Q: A proline, that usual breaker of helices, sits within a helix at this site. The target is a YdhG-like domain-containing protein from Lactobacillaceae, and the binder is a nanobody, numbered sequentially along its chain.

Target: MAKFETLAAFLDSIPGPTNRQKLTDLIAWIPTQFPQLELRIAWNQPMFTDHGTFIIGFSAAKNHIAVAVEDFTLEHFRETISAAGYASTKRLFQMRWDQEWSQSLLKQLIAFNITDKQGVDAFWRKA

Starting nanobody: QVQLVESGGGLVQAGASLRLSCAASGSIRYGIVAVFGWYRQAPGKQRELVAAIILSSGSINYADSVKGRFTISRDRAKNMVYLQMNSLKPEDTAVYYCNFIAYDDTRQRRSWGQGTQVTVSS

Folding the sequences together gives this model.
């Protein structure tokens, strides 16, 4: 897997201009809703943080956007994610490139992590 | 660094219109992810989104409370962002802030204006 040091390099690695634009728009949409979040490249992917703690991250696979929200939040919202039409793995959920991403679901996940992690100073929750 | 200056606020009667302007100046680099937005904050409330435009795609997002009444627009040549506010209600009373966010290689750049007061009397 290529190593990405910038957001531009990450986005440029996505094959197909339609898929690239979709993820670019998603990444641009998040700060319209949550302007307090800060974007950084970490673990070879774009990640949004609040006061230095991880909130939500995105990576790209051949057929989907992979979304990380931490295991705690993924388990808490597993039924909601499934009801929105997205498959999950143990650690991630998947939004296929041919699916629309759900603004409602993403708002719920991000808001939950912001609130639940207000007292968390580390990048990750403790297991 | 991008500086933002809002103008166009004032005191108006319910049902009136106002047009807010946001002048952007300084070292403006849009990159591949850049957003202009209008936010507002009423006394004792949290700052909330009013309208935003994603520069790369032109996609526009409105808060539900302003859909059909407010319009965000942009003049690229003048580096201006506008908020046309029609059918104003007392609930629209707030300080309105212009916001710019860009992601530029390894850096996020964020700017807020100082705000412009909009007061809508009944």
């Amino acid at each position: 897997m290529a190593k990405f040091e910038t957001l531009a390099a990450f986005l440029d690695s996505i094959p197909g201009p339609t898929n690239r634009q979709k993820l670019t728009d998603l990444i641009a949409w998040i700060p319209t809703q949550f302007p307090q979040l800060e974007l950084r490249i970490a673990w070879n992917q774009p990640m949004f943080t609040d006061h230095g703690t991880f909130i939500i991250g995105f990576s790209a696979a051949k057929n989907h956007i992979a979304v990380a929200v931490e295991d705690f939040t993924l388990e808490h919202f597993r039924e909601t994610i499934s009801a929105a039409g997205y498959a999950s793995t143990k650690r991630l959920f998947q939004m296929r490139w041919d699916q629309e991403w759900s603004q409602s679901l993403l708002k719920q996940l991000i808001a939950f992590n912001i609130t639940d992690k207000q007292g968390v100073d580390a990048f990750w929750r403790k297991a | 660094q991008v500086q933002l200056v809002e103008s166009g606020g004032g005191l108006v009667q319910a049902g009136a219109s106002l047009r807010l302007s946001c002048a952007a100046s300084g070292s403006i680099r849009y990159g591949i992810v850049a957003v202009f937005g209008w936010y507002r904050q009423a006394p004792g409330k949290q700052r909330e989104l009013v309208a935003a435009i994603i520069l790369s795609s032109g996609s526009i997002n409105y808060a539900d409370s302003v859909k059909g009444r407010f319009t965000i627009s942009r003049d690229r040549a003048k580096n201006m962002v506008y908020l046309q506010m029609n059918s104003l209600k007392p609930e629209d009373t707030a300080v309105y802030y212009c916001n710019f966010i860009a992601y530029d290689d390894t850096r996020q750049r964020r700017s807020w204006g100082q705000g412009t007061q909009v007061t809508v009397s009944s």

How do they meet?

A: The proline is target Pro31, touched by Tyr103 of the binder's CDR3, which also runs along the target's Leu37 to Leu39. CDR1 lies against target Leu7, Ala8 and Ala28, CDR2 reaches Asp25 and Trp29, and the framework covers Pro35. All structures and binding effects here are computed, not measured. Mutations are always in the binder, and each variant is compared with the baseline, the best design so far.

Q: Is the Tyr103Arg variant a weaker or stronger partner for the target?

A: Weaker, the predictions say. Tyrosine rests against target Pro31 and Leu39. Arginine keeps Leu39 and hydrogen-bonds to its backbone, but leaves Pro31. A charged, flexible chain probably suits this nonpolar patch less than a ring, even though binder Arg110 gains a salt bridge to target Glu38.

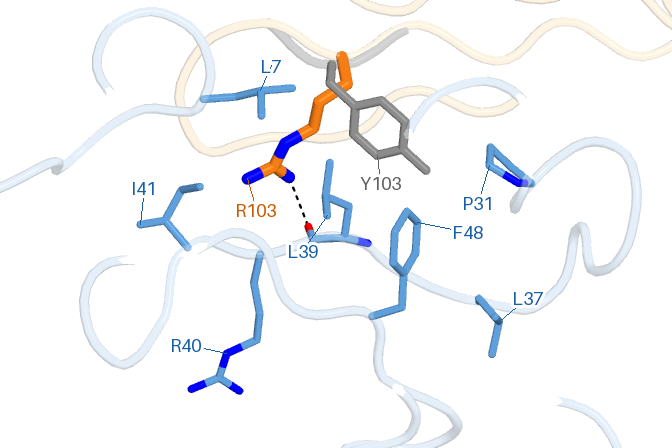
Tyr103Arg near target Pro31 and Leu39, with the old side chain gray, the new one orange and target residues blue. Dashes in these pictures mark polar contacts in a single prediction; the discussion ignores those that don't recur across predictions.

Q: What is the expected affinity change for Val33Asn, in CDR1?

A: None to speak of. Valine touches target Leu7 and Ala28, while the polar asparagine keeps only Ala28. A new hydrogen bond from binder Ser56 to target Gln21 may help offset that loss.

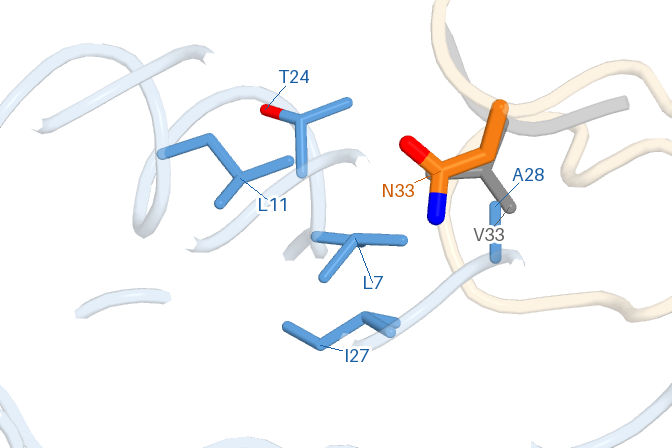
Val33Asn beside target Leu7, Ile27 and Ala28.

Q: Does the Ser57Asp/Asn61Gln/Thr106Leu variant lose affinity for the target?

A: Yes, a loss is predicted. In CDR2, Ser57 hydrogen-bonds to target Asp25, and aspartate replaces that bond with a meeting of negative charges. Gln61 gains a hydrogen bond to target Trp29, and Leu106 settles against target Glu5 and Thr6. Repulsion is the likely cause, though no mutation is isolated.

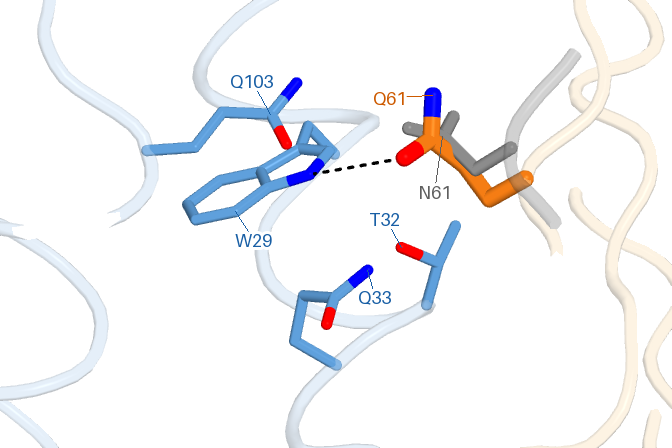
Asn61Gln near target Trp29, Thr32 and Gln103.

Q: Does Thr106Phe, in CDR3, represent an improvement in binding?

A: No; modelled binding is neither better nor worse. Threonine only grazes target Glu5 and Thr6, whereas phenylalanine lies against both and reaches Ile41. Extra contact along this partly polar edge seems to be worth little.

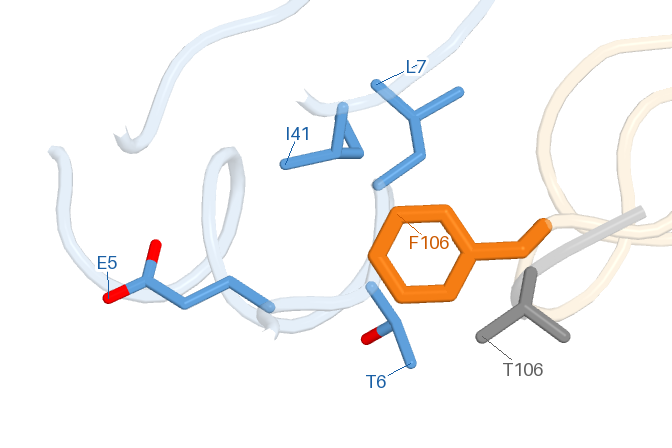
Thr106Phe with target Glu5, Thr6 and Ile41.

Q: If Val33Ile were adopted, would it be worth keeping?

A: Yes, predicted binding improves, and it enters the baseline. Isoleucine retains valine's contacts with target Leu7 and Ala28, and its extra carbon reaches Ile27. A closer fit to this nonpolar surface is plausible, although asparagine's harmless loss of Leu7 suggests packing is not the whole explanation.

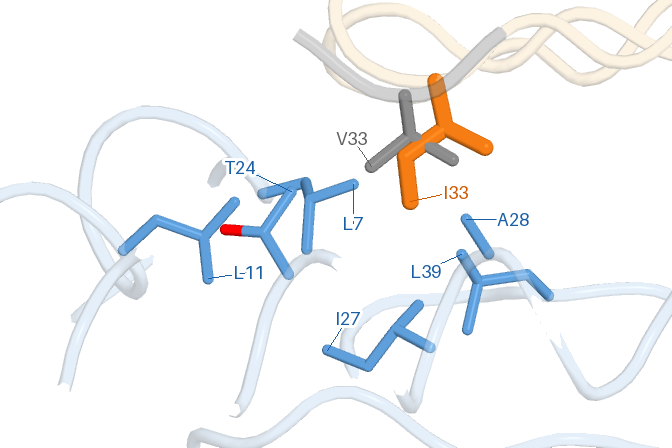
Val33Ile among target Leu7, Ile27 and Ala28.

Q: So if I introduce Ile32Val next door, does binding go down?

A: No, it is expected to hold steady. Isoleucine touches target Leu7 and Ala8, and the shorter valine only Ala8. This position apparently tolerates a small trim.

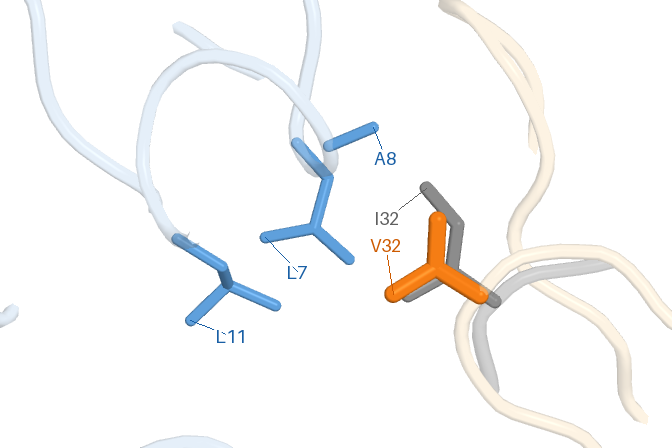
Ile32Val facing target Leu7, Ala8 and Leu11.

Q: Is Asp105Asn/Gln108Asn/Arg110His a weaker or stronger partner?

A: Neither, by prediction. In CDR3, Asn105 stays against target Thr6 and adds a hydrogen bond to the Ala8 backbone. Asn108 keeps glutamine's bond to the target's Leu39 backbone but drops that to Leu37. His110 bonds to the backbone at target Pro35, where arginine uses Gln36 and Leu37. These look like even trades among polar groups.

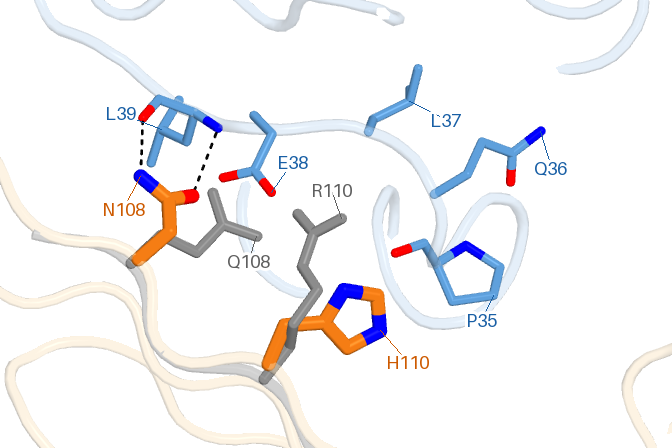
Arg110His and Gln108Asn along target Pro35 through Leu39.

Q: What affinity change is expected for Tyr103Gln?

A: A decrease. Glutamine touches target Leu7 and Leu39 just as tyrosine does in this baseline, so the partners alone don't explain it. An amide may cover leucines less well than a ring. Nearby, binder Ile101 loses target Pro35, and binder Gln108 loses its bond to the target's Leu39 backbone.

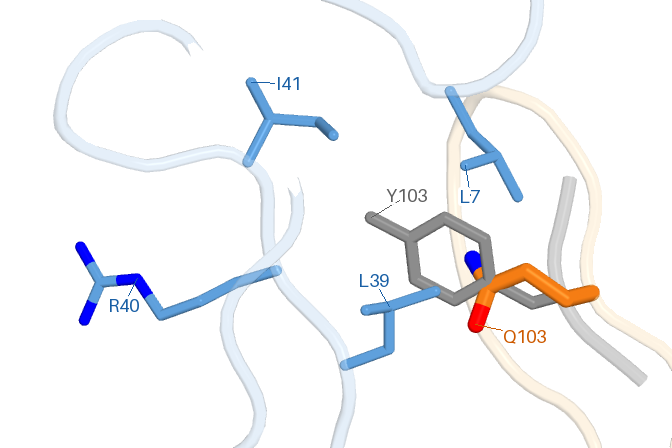
Tyr103Gln near target Leu7 and Leu39.

Q: Does the Ile33Thr variant lose affinity?

A: No, computed affinity is preserved. Threonine keeps target Ala28 but gives up Leu7 and Ile27. Binder Ile32 picks up target Leu11, and binder Ser56 bonds to Gln21, perhaps compensating. Contact with Ile27 therefore appears dispensable, and isoleucine's earlier gain is only partly explained.

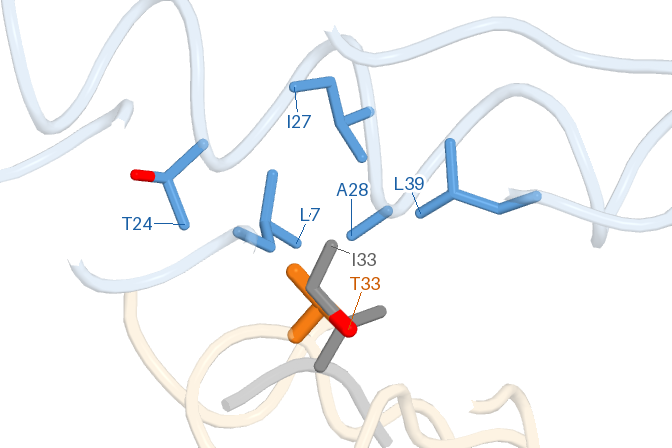
Ile33Thr beside target Leu7, Ile27 and Ala28.

Q: Does Arg107Lys/Gln108Asn improve binding to the target?

A: Yes, a predicted improvement, and both mutations join the baseline. Neither residue at 107 makes lasting contact with the target. Asn108 gives up the hydrogen bond to the target's Leu37 backbone, keeps the one to Leu39, and lies against both Glu38 and Leu39. The shorter amide may sit more snugly on this strand, but it also appears in an earlier neutral variant, so credit stays with the pair.

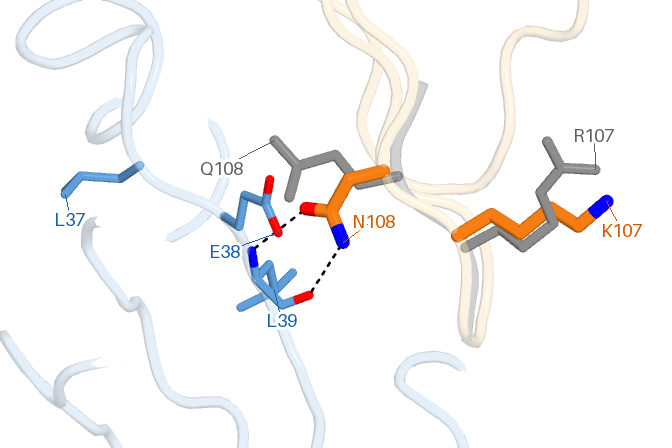
Gln108Asn and Arg107Lys, with target Leu37, Glu38 and Leu39.

Q: If Ile33Phe/Asn108Asp were adopted, would it be worth keeping?

A: No, modelled binding declines. Phenylalanine extends beyond target Ile27 and Ala28 to Leu7, Pro31 and Leu39. Asp108 keeps the backbone bond to target Leu39 but loses asparagine's packing, and binder Arg110 loses its salt bridge to target Glu38. An acid near Glu38 could be responsible, as could crowding by the ring.

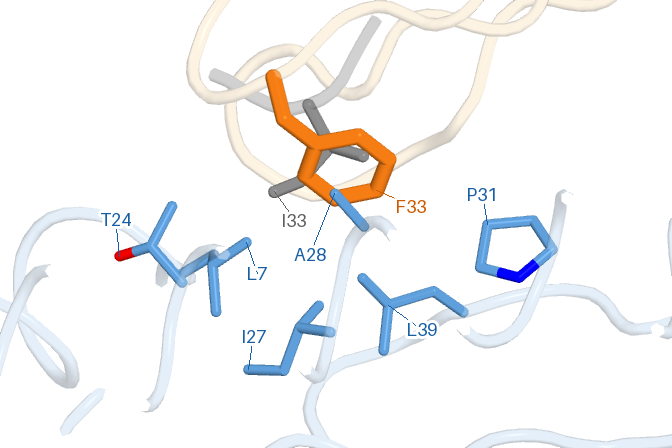
Ile33Phe among target Leu7, Ile27, Ala28, Pro31 and Leu39.

Q: So if I introduce Tyr103Ile, does binding go down?

A: Yes, it is predicted to drop. Here tyrosine touches target Pro31, Leu39 and Phe48 and hydrogen-bonds to the Leu37 backbone. Isoleucine retains only Leu39, and binder Tyr39 loses its bond to the target's Pro31 backbone. With these neighbours, nonpolar character alone seems unable to replace the ring's reach.

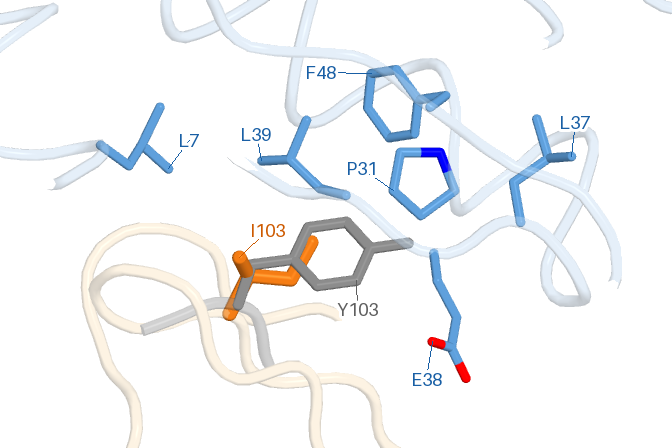
Tyr103Ile with target Pro31, Leu37, Leu39 and Phe48.

Q: Is the Ile32Phe variant a weaker or stronger partner?

A: Weaker, in the model. Phenylalanine keeps target Ala8 but exchanges Leu7 for Leu11. Since valine loses Leu7 without penalty, the ring's bulk or shape is the likelier problem.

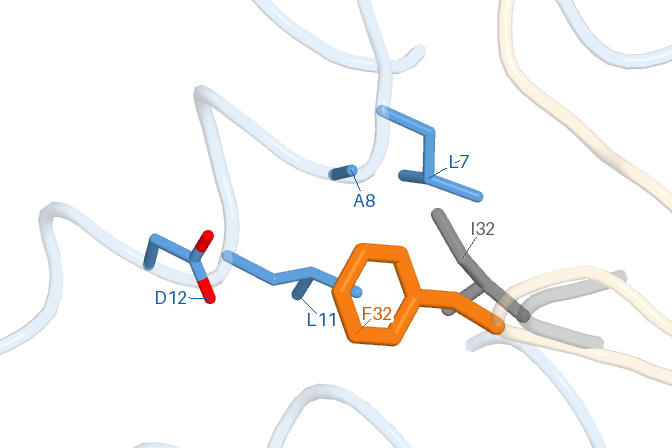
Ile32Phe against target Leu7, Ala8 and Leu11.

Q: What is the expected affinity change for Asn108Met?

A: Essentially none. Methionine gives up target Glu38 and the hydrogen bond to the Leu39 backbone, and lies against Pro31 and Leu39. Nonpolar contact can apparently stand in for that bond, although contacts also shift in the binder's CDR2 and framework.

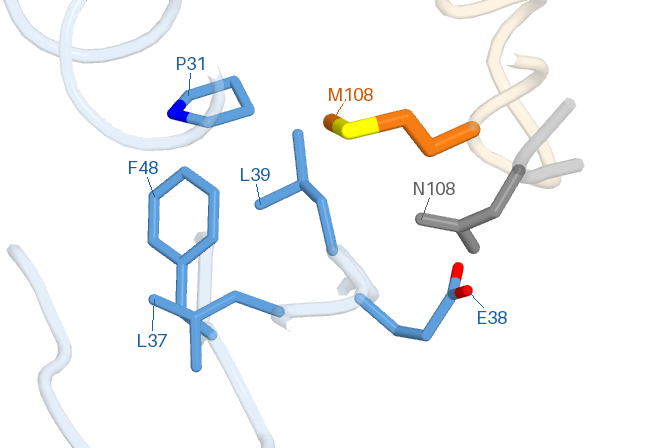
Asn108Met near target Pro31, Glu38 and Leu39.

Q: Does Ile101Leu/Tyr103Ile/Asn108Ile lose affinity for the target?

A: No, it gains predicted affinity and becomes the baseline. In CDR3, Leu101 keeps target Pro31 and releases Pro35. Ile103 makes only glancing contact, while Ile108 trades the backbone hydrogen bond for a seat against target Pro31, Glu38 and Leu39. Binder Leu49, in the framework, also meets target Thr32. Tyr103Ile is unfavorable alone, so its companions seem to compensate, perhaps with Ile108 covering surface the ring vacates.

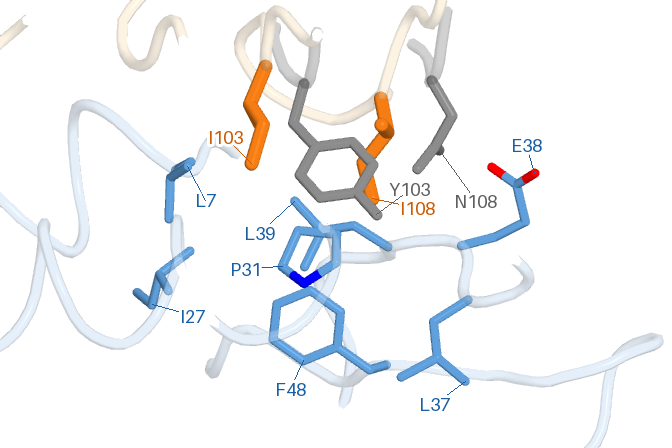
Asn108Ile and Tyr103Ile around target Pro31, Glu38 and Leu39.

Q: Does Ser59Thr/Asp105Asn/Ile108Asn represent an improvement?

A: No; computed binding is about level. In CDR2, Thr59 hydrogen-bonds to target Asp25, which serine only brushes. Asn105 swaps a backbone bond with target Leu7 for one to Ala8. Asn108 leaves target Pro31 and recovers the Leu39 backbone bond. The changes may cancel, but they caution against crediting Ile108 alone for the previous gain.

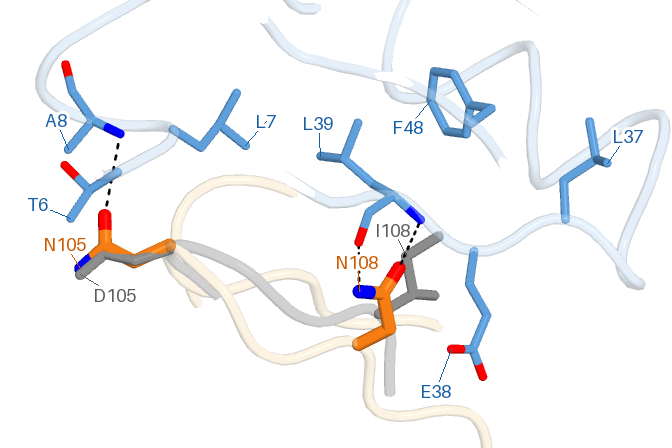
Ile108Asn and Asp105Asn with target Thr6, Ala8, Glu38 and Leu39.

Q: If Ser56Gly/Asp104Ile/Arg110Phe were adopted, would it be worth keeping?

A: Not especially; predicted binding hardly changes. Positions 56 and 104 go from marginal contact to none that persists. Phe110 replaces arginine's salt bridge to target Glu38 and backbone bonds to Pro35 and Leu37 with packing against Pro31 and Pro35. Rings stack well on proline, which may repay the polar losses.

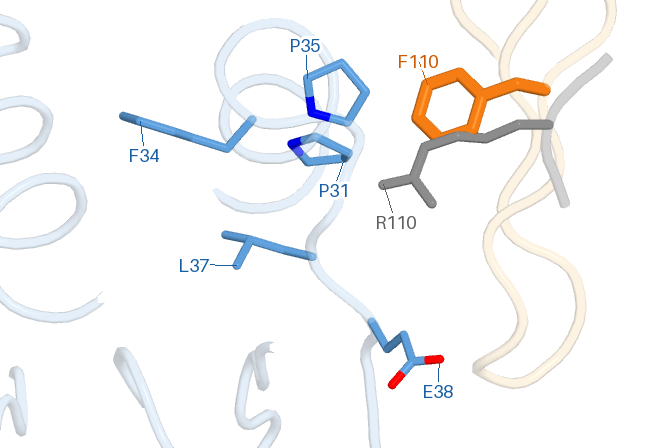
Arg110Phe near target Pro31, Pro35 and Glu38.

Q: Which design is best overall?

A: The one carrying Val33Ile/Ile101Leu/Tyr103Ile/Arg107Lys/Gln108Ile. It is predicted to bind far better than the start, with a confidently modelled interface.

Final nanobody: QVQLVESGGGLVQAGASLRLSCAASGSIRYGIIAVFGWYRQAPGKQRELVAAIILSSGSINYADSVKGRFTISRDRAKNMVYLQMNSLKPEDTAVYYCNFLAIDDTKIRRSWGQGTQVTVSS

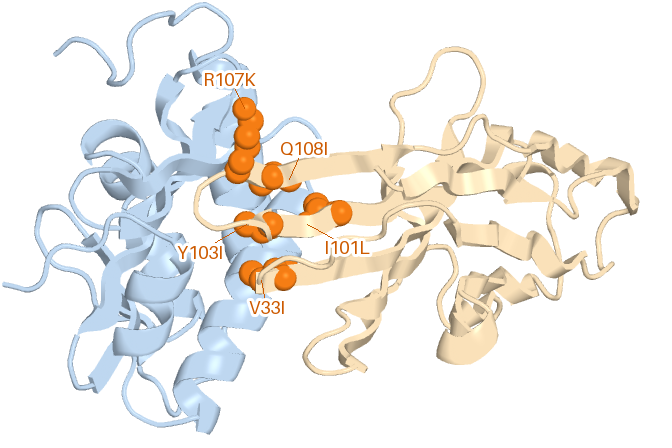
The whole final complex, target pale blue and binder pale orange, with side chains that differ from the start as orange spheres.

Q: What does this target want from a binder?

A: The predictions favor nonpolar cover over target Pro31 and Leu39. Binder Tyr103 supplies it and resists every single replacement tried, but Leu101, Ile103 and Ile108 together do better. Position 108 also accepts asparagine, which bonds to the strand's backbone. In CDR1, they favor isoleucine or valine at 32, facing target Ala8, and isoleucine at 33, facing Ile27 and Ala28, with threonine comparable.

Around that core, the best model uses binder Ser57 to hydrogen-bond to target Asp25, Asp105 to pair with the Leu7 backbone, Tyr39 to hold Thr32 and Pro35, and Arg110 to bridge to Glu38, though 105 and 110 tolerate alternatives.

The predictions disfavor phenylalanine at binder position 32 and removing the ring at 103 without reworking its neighbours. Less certainly, because these come only in combinations, they disfavor phenylalanine at 33 and acids at 57 or 108, near the target's own Asp25 and Glu38.